# Side-chain replacements in a minibinder against ATG12

The target was the ubiquitin-like protein ATG12 from Phaeosphaeria nodorum.

Target sequence: MSAQEERIPEDDDTTEAPLTMAASVVLTNLPRDASKALETAGSLNVQKITVRLHPIGSAPALTQRVFKLSTNQRFDTIVRFLRKRLGVKEHESVFCYVGSVFAPGLDEGVGGLWSGEELVVGYAMAPAFG

Starting binder sequence: NNLSDAEIDALAKRNAKKAMRILTKAAMRMPEFRRLARRYLRRKRGGPPGAPISEADIRRLARRELRDFLPKLRKKFKRKFRAAQTEIEPVNDQ

Computed backbone of the complex, before any changes:
Amino acid sequence: MSAQEERIPEDDDTTEAPLTMAASVVLTNLPRDASKALETAGSLNVQKITVRLHPIGSAPALTQRVFKLSTNQRFDTIVRFLRKRLGVKEHESVFCYVGSVFAPGLDEGVGGLWSGEELVVGYAMAPAFG
Amino acid sequence: NNLSDAEIDALAKRNAKKAMRILTKAAMRMPEFRRLARRYLRRKRGGPPGAPISEADIRRLARRELRDFLPKLRKKFKRKFRAAQTEIEPVNDQ
């Protein structure tokens, strides 16, 4: 493993080089409990919900229709993501519905729209009612 | 945005310091690291052969050798925390 244990004790090479030889020994042979604890320290527990994108009328169907995203994101995130997936240009309109009737405001929190099941967002290329 | 950039930075700093403590504790349990540390410390001291090397000496060396990893961990954790808040993850809908 590390035949050069005294190679870089006080070496100033750390500003541009990879880890020192001694640090490398620790990181490459880390016990499982330490590795798991390190992984936990690098994780952020973010509450997520499932969103389903459903085409209305003649709107094109997406090949990937179901996504998870943080409850802390706003509805405009879903709209921007949807527009990118559809490949629509800036002048083209996409109309979004949650439920059968209402289009949420773009600054509406996704967690506030969620009802304990997946959030279904309908989209159309023309107003659904007319 | 539920955590600000400043809050993410603070969390990454705190968790990276916690990770450094985890790494130092692990190093103290690793026979290969301890052998390297004792060899290095004996050479540095220049004292008589067999002079005792304390656990505190080894721990101090572990912290020193891992010190430059702290900014790398902080940067990595910052990236992971931002990604966790903004990632849109596809789900199989089978």

All structures and binding outcomes here were predicted by computation, and none was measured.

## Round 1

With asparagine 15 changed to arginine, isoleucine 88 to leucine and glutamate 89 to glutamine, the binder was predicted to slightly outbind the starting design. In helix 1, Arg15 kept the hydrogen bond to the backbone of target Ala41 and also reached that of Ser43. In the binder's C-terminal tail, Leu88 added target Leu69 to its hydrophobic contacts with Phe67 and Phe81, while Gln89 exchanged a salt bridge to target Lys48 for a hydrogen bond. No replacement could be credited alone, and this variant became the parent for the next round.

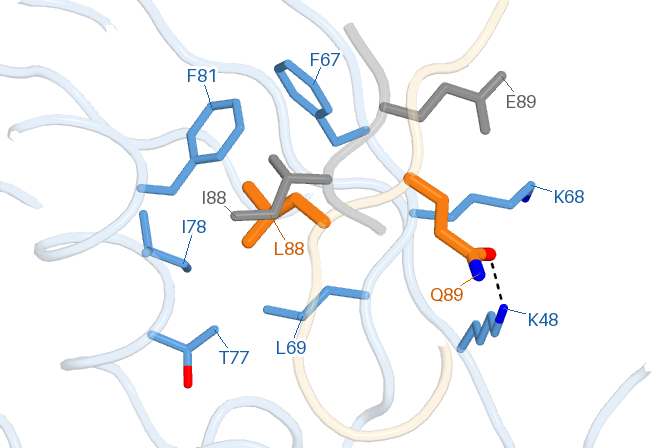
Isoleucine 88 to leucine and glutamate 89 to glutamine near target Lys48, Phe67 and Phe81, with old side chains gray, new ones orange and target residues blue. In every panel, a dashed line is a polar contact in that particular model; the description keeps to bonds found in a majority of the models.

## Round 2

Changing alanine 19 to glycine and glycine 47 to leucine gave predicted binding that slightly surpassed the parent's. Binder position 19 only grazed target Leu38 before and after, and loop position 47 made no lasting contact. Elsewhere, binder Leu66 gained target Val26, while binder Ile22 and Leu23 lost target Leu38. The contacts did not explain the gain, but both replacements were carried forward.

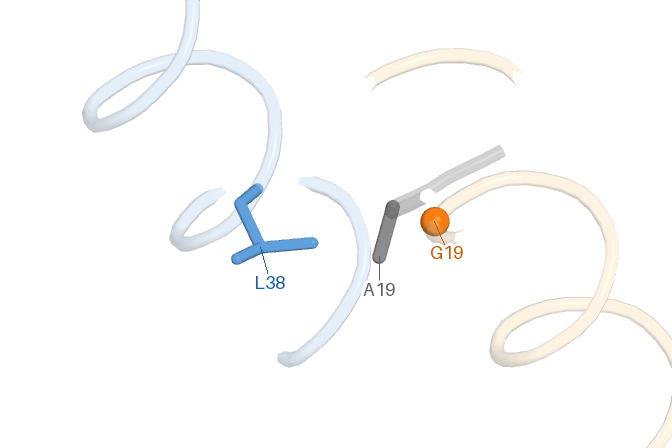
Alanine 19 to glycine beside target Leu38.

## Round 3

Relative to the parent, changing asparagine 1 to threonine, arginine 29 to tryptophan and arginine 39 to tyrosine hardly altered the modelled association. Trp29 gave up the arginine's contact with target Pro31 and its salt bridge to Asp33. In helix 2, Tyr39 newly met target Glu5 and Glu10 and hydrogen-bonded to Asp11, which may have offset the loss. The parent was kept.

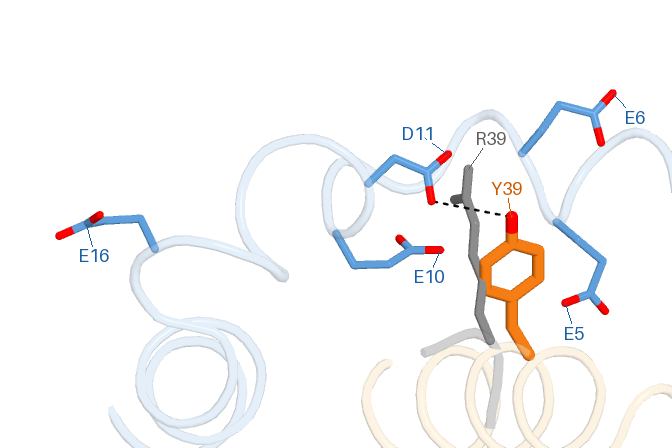
Arginine 39 to tyrosine with target Glu5, Glu10 and Asp11.

## Round 4

The variant combining methionine 30 to serine, glutamate 32 to methionine, leucine 36 to alanine and phenylalanine 69 to glutamate was predicted to bind more tightly than the parent, and took its place.

Ser30 surrendered the methionine's packing against target Val25, Val26, Asn29 and Pro31. In helix 2, however, Met32 covered target Ala22 as well as Val25, Ala36 settled against target Leu19, and binder Phe33 left target Val26 for Leu19 and Ala23. Glu69 touched target Leu27 as the phenylalanine had. Removing the charge at position 32 plausibly suited this nonpolar target helix, although that replacement was never tested alone.

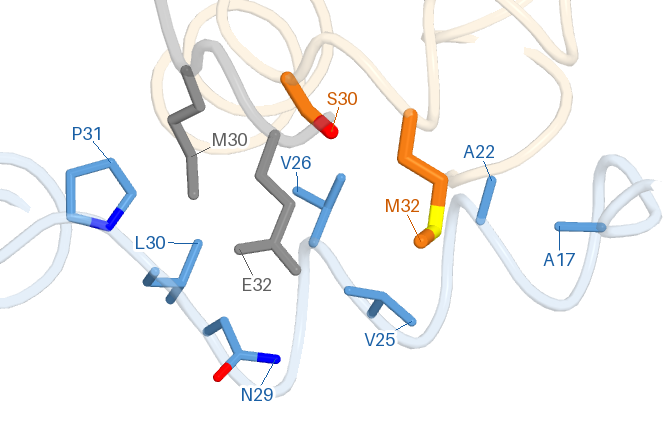
Methionine 30 to serine and glutamate 32 to methionine with target Ala22, Val25 and Val26.

## Round 5

In the model, alanine 36 to leucine, threonine 86 to asparagine, leucine 88 to phenylalanine and aspartate 93 to asparagine left the binder no better or worse at binding. The larger Phe88 reached further across the target, adding Thr77 and Ile78. Neutral Asn93, though, lost the salt bridges to target Arg52 and Arg65. These effects either cancelled or were small, and nothing was retained.

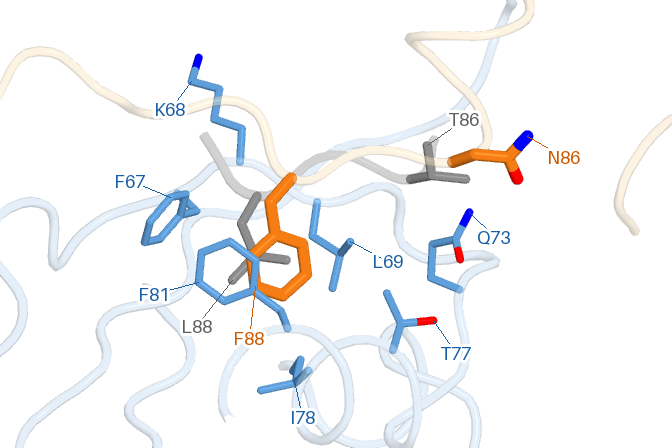
Leucine 88 to phenylalanine and threonine 86 to asparagine near target Phe67, Ile78 and Phe81.

## Round 6

With asparagine 2 to glutamine, glutamate 69 to phenylalanine and phenylalanine 77 to methionine included, the binder was expected to track the parent closely. Gln2 stayed beside target Asn72 and Gln73. In helix 3, Phe69 still met target Leu27, and Met77 covered target Ala41 and Gly42 as the ring had, suggesting that neither position required an aromatic side chain. The parent stood.

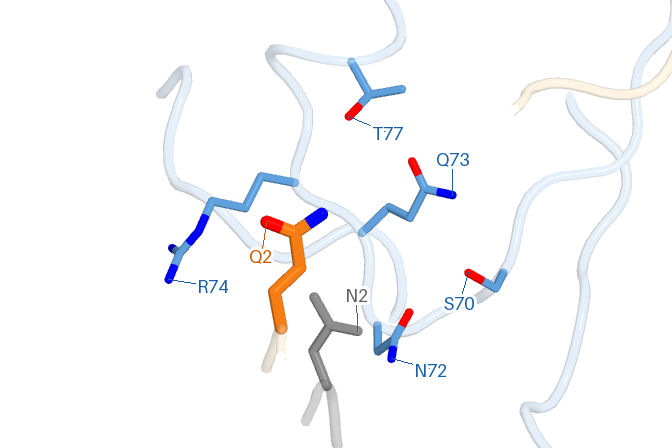
Asparagine 2 to glutamine beside target Asn72 and Gln73.

## Round 7

With just threonine 86 to asparagine and leucine 88 to phenylalanine in place, the binder was predicted to match the parent. Position 86 remained at the fringe of target Gln73 and Thr77. Phe88 this time touched the same target residues as leucine, namely Phe67, Leu69 and Phe81, so the extra bulk seemed to buy nothing. Neither replacement was kept.

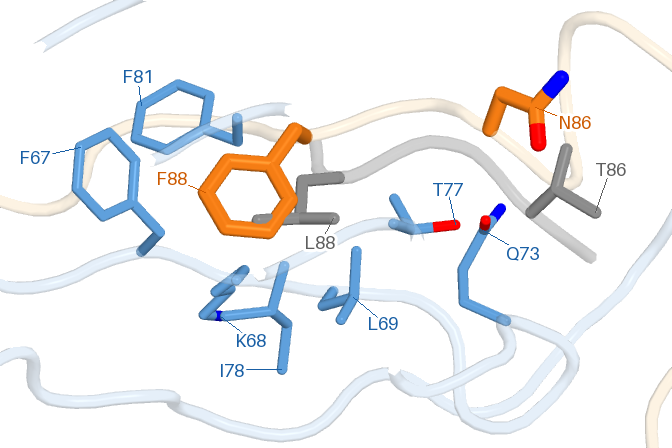
Leucine 88 to phenylalanine and threonine 86 to asparagine with target Phe67, Leu69 and Gln73.

## Round 8

For the variant with alanine 27 to arginine, methionine 32 to leucine and proline 90 to asparagine, computed binding trailed far behind the parent's, and it was dropped. It could not be placed reliably on the target, so its contacts were uninformative. In the parent, Ala27 sat against target Val26, Met32 against target Ala22 and Val25, and Pro90 against target Gln64 and Phe67. A long, charged residue at 27 or a more flexible tail could each have done the damage.

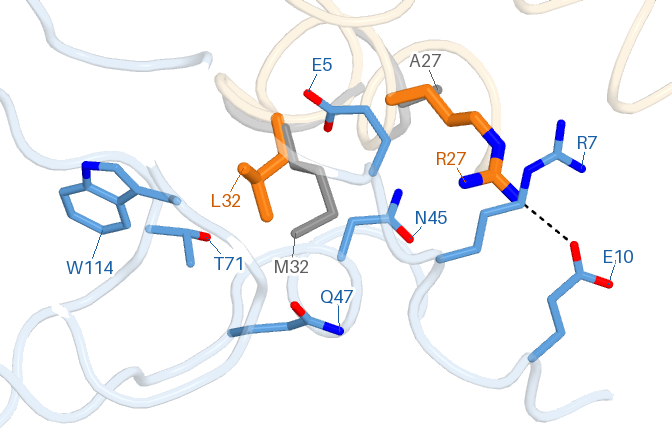
Methionine 32 to leucine and alanine 27 to arginine, with the old binder overlaid on the new pose and target Glu5, Glu10 and Trp114 drawn.

## Round 9

Relative to the parent, asparagine 2 to leucine, alanine 27 to leucine, threonine 86 to asparagine and leucine 88 to methionine slightly weakened the predicted association. Leu2 lay against target Asn72 and Gln73 without the former hydrogen bonds. Leu27 added target Ala23 and Met88 added target Ile78, so wider packing did not guarantee improvement. Crowding at position 27 was one possible cause, and the set was discarded.

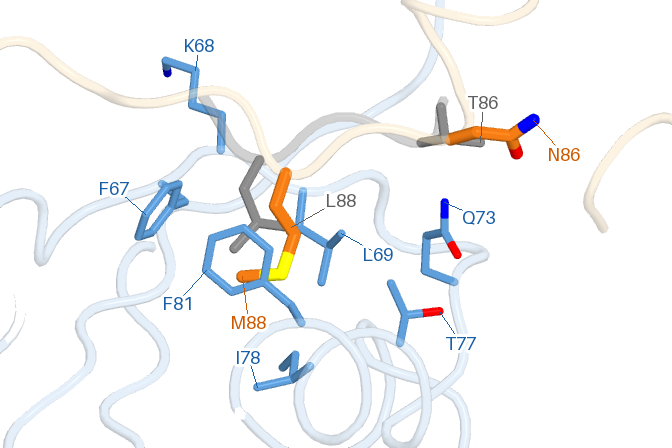
Leucine 88 to methionine and threonine 86 to asparagine near target Phe67, Ile78 and Phe81.

## Round 10

The variant carrying asparagine 2 to leucine, leucine 61 to alanine and aspartate 93 to asparagine was computed to bind about as tightly as the parent, which was kept. Ala61 no longer reached target Leu19, and Asn93 again lost the salt bridges to target Arg52 and Arg65. These contacts looked dispensable, though binder Arg39 may have compensated on target Ile8 and Asp12. The tolerance of Leu2 also made it a less likely cause of the previous decline.

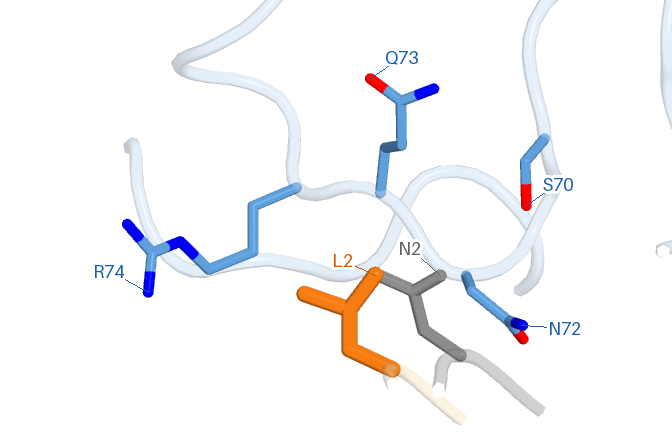
Asparagine 2 to leucine beside target Asn72 and Gln73.

## Round 11

As modelled, asparagine 2 to leucine, alanine 36 to leucine and phenylalanine 77 to tyrosine left binding neither better nor worse. Leu36 touched target Pro18 in place of Leu19. Tyr77 stayed over target Ala41 and Gly42 and added a hydrogen bond to the backbone of Leu38. Such a bond may do little more than repay the cost of stripping water from the hydroxyl. The parent was unchanged.

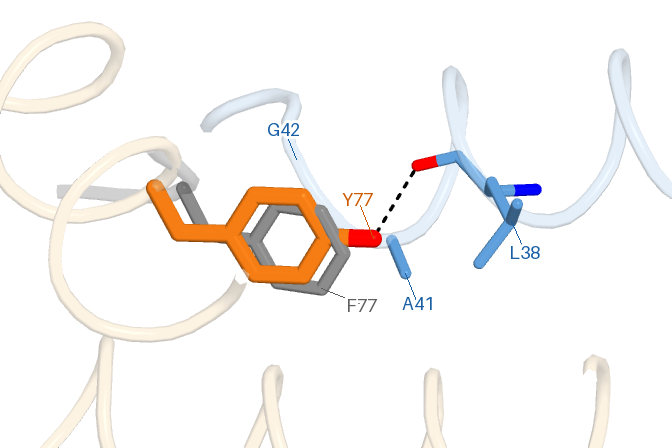
Phenylalanine 77 to tyrosine with target Leu38, Ala41 and Gly42.

## Round 12

With phenylalanine 33 to tyrosine and glutamine 89 to glutamate included, the binder was expected to stay level with the parent. Tyr33 held on to target Leu19, Ala22 and Ala23 and added Val26. Glu89 restored the salt bridge to target Lys48 and preserved the main-chain hydrogen bond with Lys68, so charge seemed optional there. Neither replacement went forward.

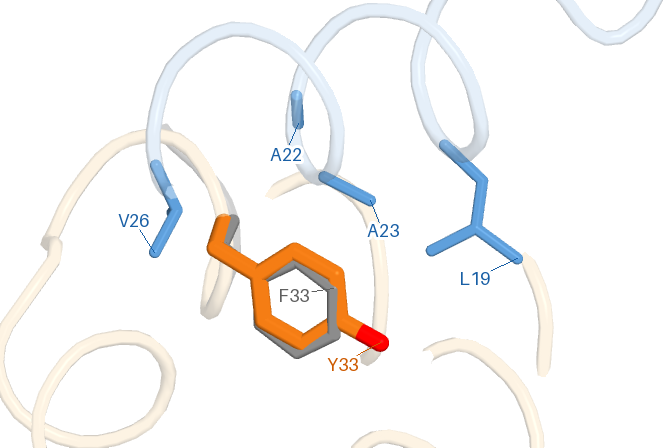
Phenylalanine 33 to tyrosine near target Leu19, Ala22, Ala23 and Val26, with the old binder overlaid on the new pose.

## Round 13

With leucine 66 to tyrosine and phenylalanine 77 to methionine in helix 3, the binder appeared in the prediction to match the parent. Tyr66 left target Leu27 for Ala23, hydrogen-bonding to its backbone, in what may have been an even exchange. Met77 once more stood in for the ring over target Ala41 and Gly42. The parent was retained.

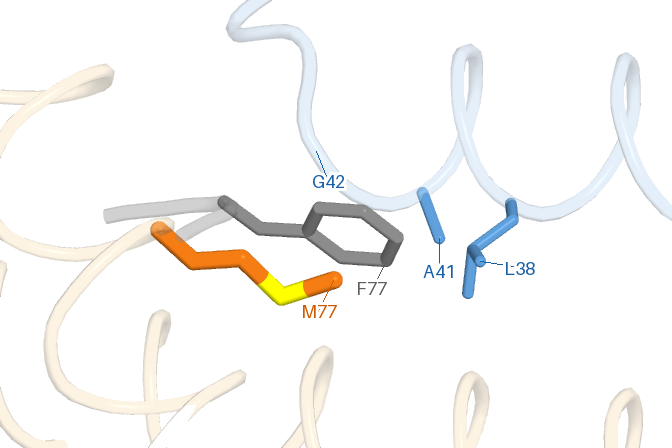
Phenylalanine 77 to methionine with target Leu38, Ala41 and Gly42.

## Round 14

After leucine 88 was changed to phenylalanine and glutamine 89 to glutamate, predicted binding resembled the parent's. The binder shifted, however: Phe88 left its hydrophobic patch for target Asn72 and Gln73, and Glu89 lost target Lys48 and Lys68. Each replacement had earlier kept the usual contacts, so the tail's placement deserved some caution. The pair was not adopted.

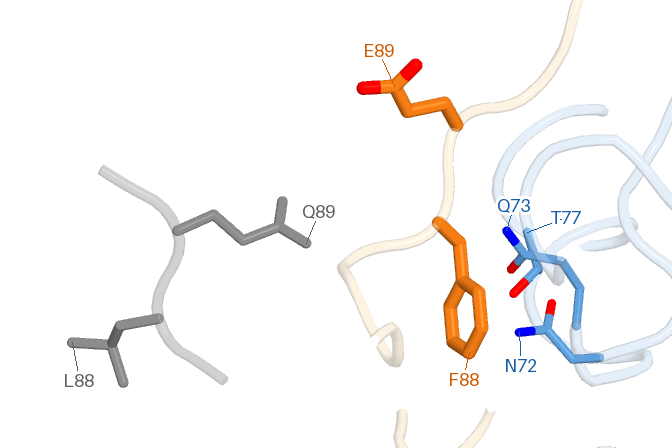
Leucine 88 to phenylalanine and glutamine 89 to glutamate near target Asn72 and Gln73, with the old binder overlaid on the new pose.

## Round 15

Compared with the parent, arginine 15 to phenylalanine, alanine 27 to methionine and phenylalanine 33 to tryptophan weakened the computed association. Phe15 lay against target Ala41 and Leu44, but its ring could not donate the arginine's hydrogen bonds to the target backbone. Met27 spread onto target Ala23 while Trp33 lost it, hinting at crowding along that helix. Either the lost bonds or the added bulk could have been responsible, and the variant was set aside.

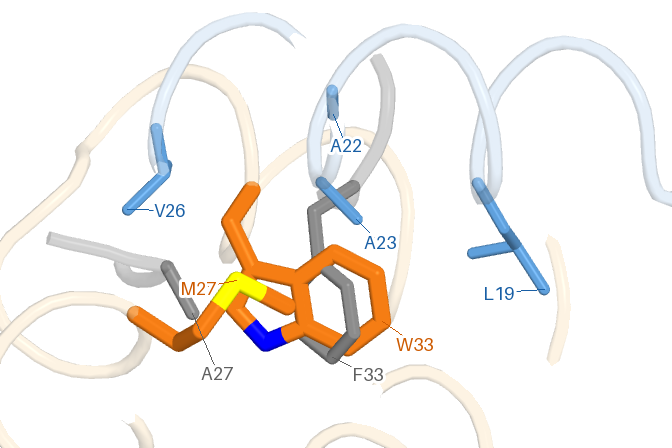
Phenylalanine 33 to tryptophan and alanine 27 to methionine with target Leu19, Ala22, Ala23 and Val26.

## Round 16

The variant with alanine 36 to phenylalanine, lysine 80 to asparagine, glutamate 87 to isoleucine and valine 91 to phenylalanine was predicted to bind less tightly than the parent, and was not kept. Phe91 preserved the valine's contacts along the target strand, Asn80 gained a hydrogen bond to target Gly42, and Ile87 stayed peripheral. Helix 2 changed more: Phe36 met target Val25 instead of Leu19, binder Phe33 also lost Leu19, and binder Met32 lost target Ala22. The new ring at 36 may have unseated this helix.

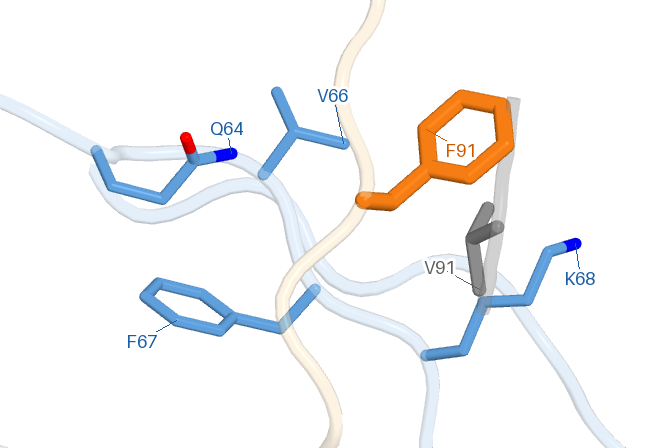
Valine 91 to phenylalanine along target Val66, Phe67 and Lys68, with the old binder overlaid on the new pose.

## Round 17

In the model, isoleucine 22 to lysine, serine 30 to valine, phenylalanine 77 to leucine and valine 91 to leucine left the binder far worse at binding, and the parent stayed. No trustworthy arrangement of the complex emerged. The parent's Ile22 had rested on target Ala34, Ala37 and Leu38, a nonpolar surface ill suited to a charge. Lysine was therefore a reasonable suspect, though the other replacements could not be cleared.

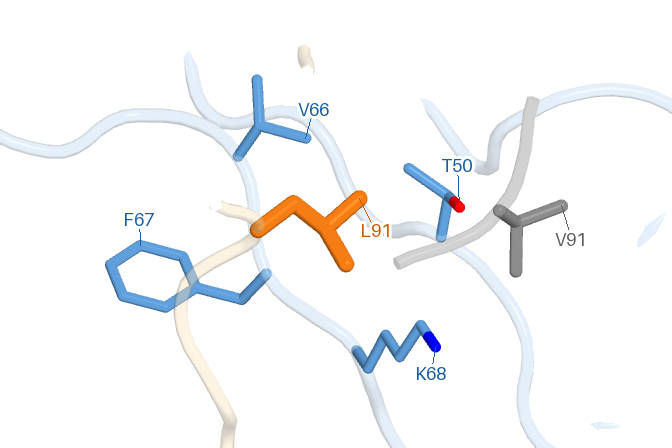
Valine 91 to leucine near target Val66, Phe67 and Lys68, with the old binder overlaid on the new pose.

## Round 18

With glutamate 65 to alanine, phenylalanine 77 to tyrosine, threonine 86 to asparagine and glutamine 89 to glutamate included, the binder was expected to bind much like the parent. Ala65 still touched target Leu19. Tyr77 and Asn86 hydrogen-bonded to target Leu38 and Gln73 respectively, and Glu89 paired with target Lys48. Lost packing, including that of binder Ala36 on target Leu19, may have balanced these polar gains. The parent was kept.

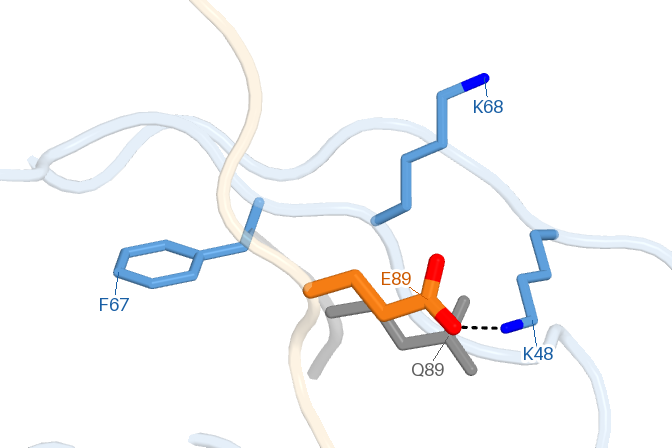
Glutamine 89 to glutamate with target Lys48, Phe67 and Lys68.

## What ATG12 wanted from a binder

The best design was the round 4 variant, which also carried the replacements from rounds 1 and 2. It was predicted to bind far better than the start, with moderate confidence in its interface.

Final binder sequence: NNLSDAEIDALAKRRAKKGMRILTKAAMRSPMFRRAARRYLRRKRGLPPGAPISEADIRRLARRELRDELPKLRKKFKRKFRAAQTELQPVNDQ

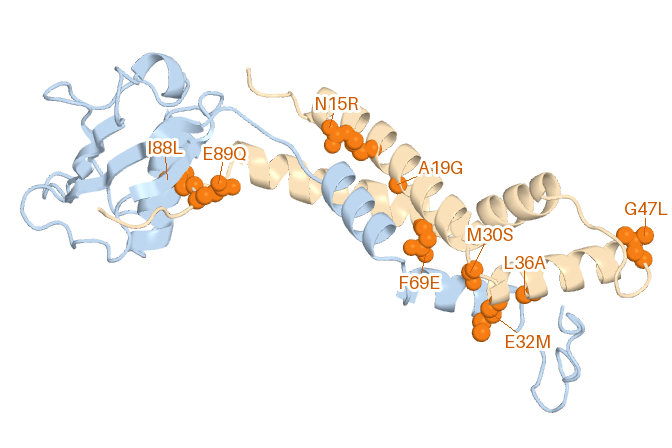
The final complex, with the target pale blue, the binder pale orange and side chains that differ from the start as orange spheres.

The predictions favored a closely fitting, mostly nonpolar face against the target's helices from Leu19 to Gly42. On the binder, this meant hydrophobic Ile22, Leu23 and Met32, a small alanine at 27, phenylalanine or tyrosine at 33, and alanine or leucine at 36. Position 77 accepted phenylalanine, tyrosine or methionine, and Arg15 supplied hydrogen bonds to the nearby target backbone.

In the tail, the favored designs placed a hydrophobic residue at 88 against target Phe67, Leu69 and Phe81, kept binder Pro90, and paired the main chain at 89 and 91 with the target strand. Salt bridges from 89 and 93 appeared optional, and extra hydrogen bonds from 66, 77 or 86 brought no evident gain.

The predictions disfavored variants that enlarged Ala27, put lysine at 22 or phenylalanine at 36, or combined phenylalanine at 15 with tryptophan at 33. Each came with other replacements, so these cautions remained inferences, but together they argued against adding bulk or charge where the binder already fitted the target's nonpolar helices.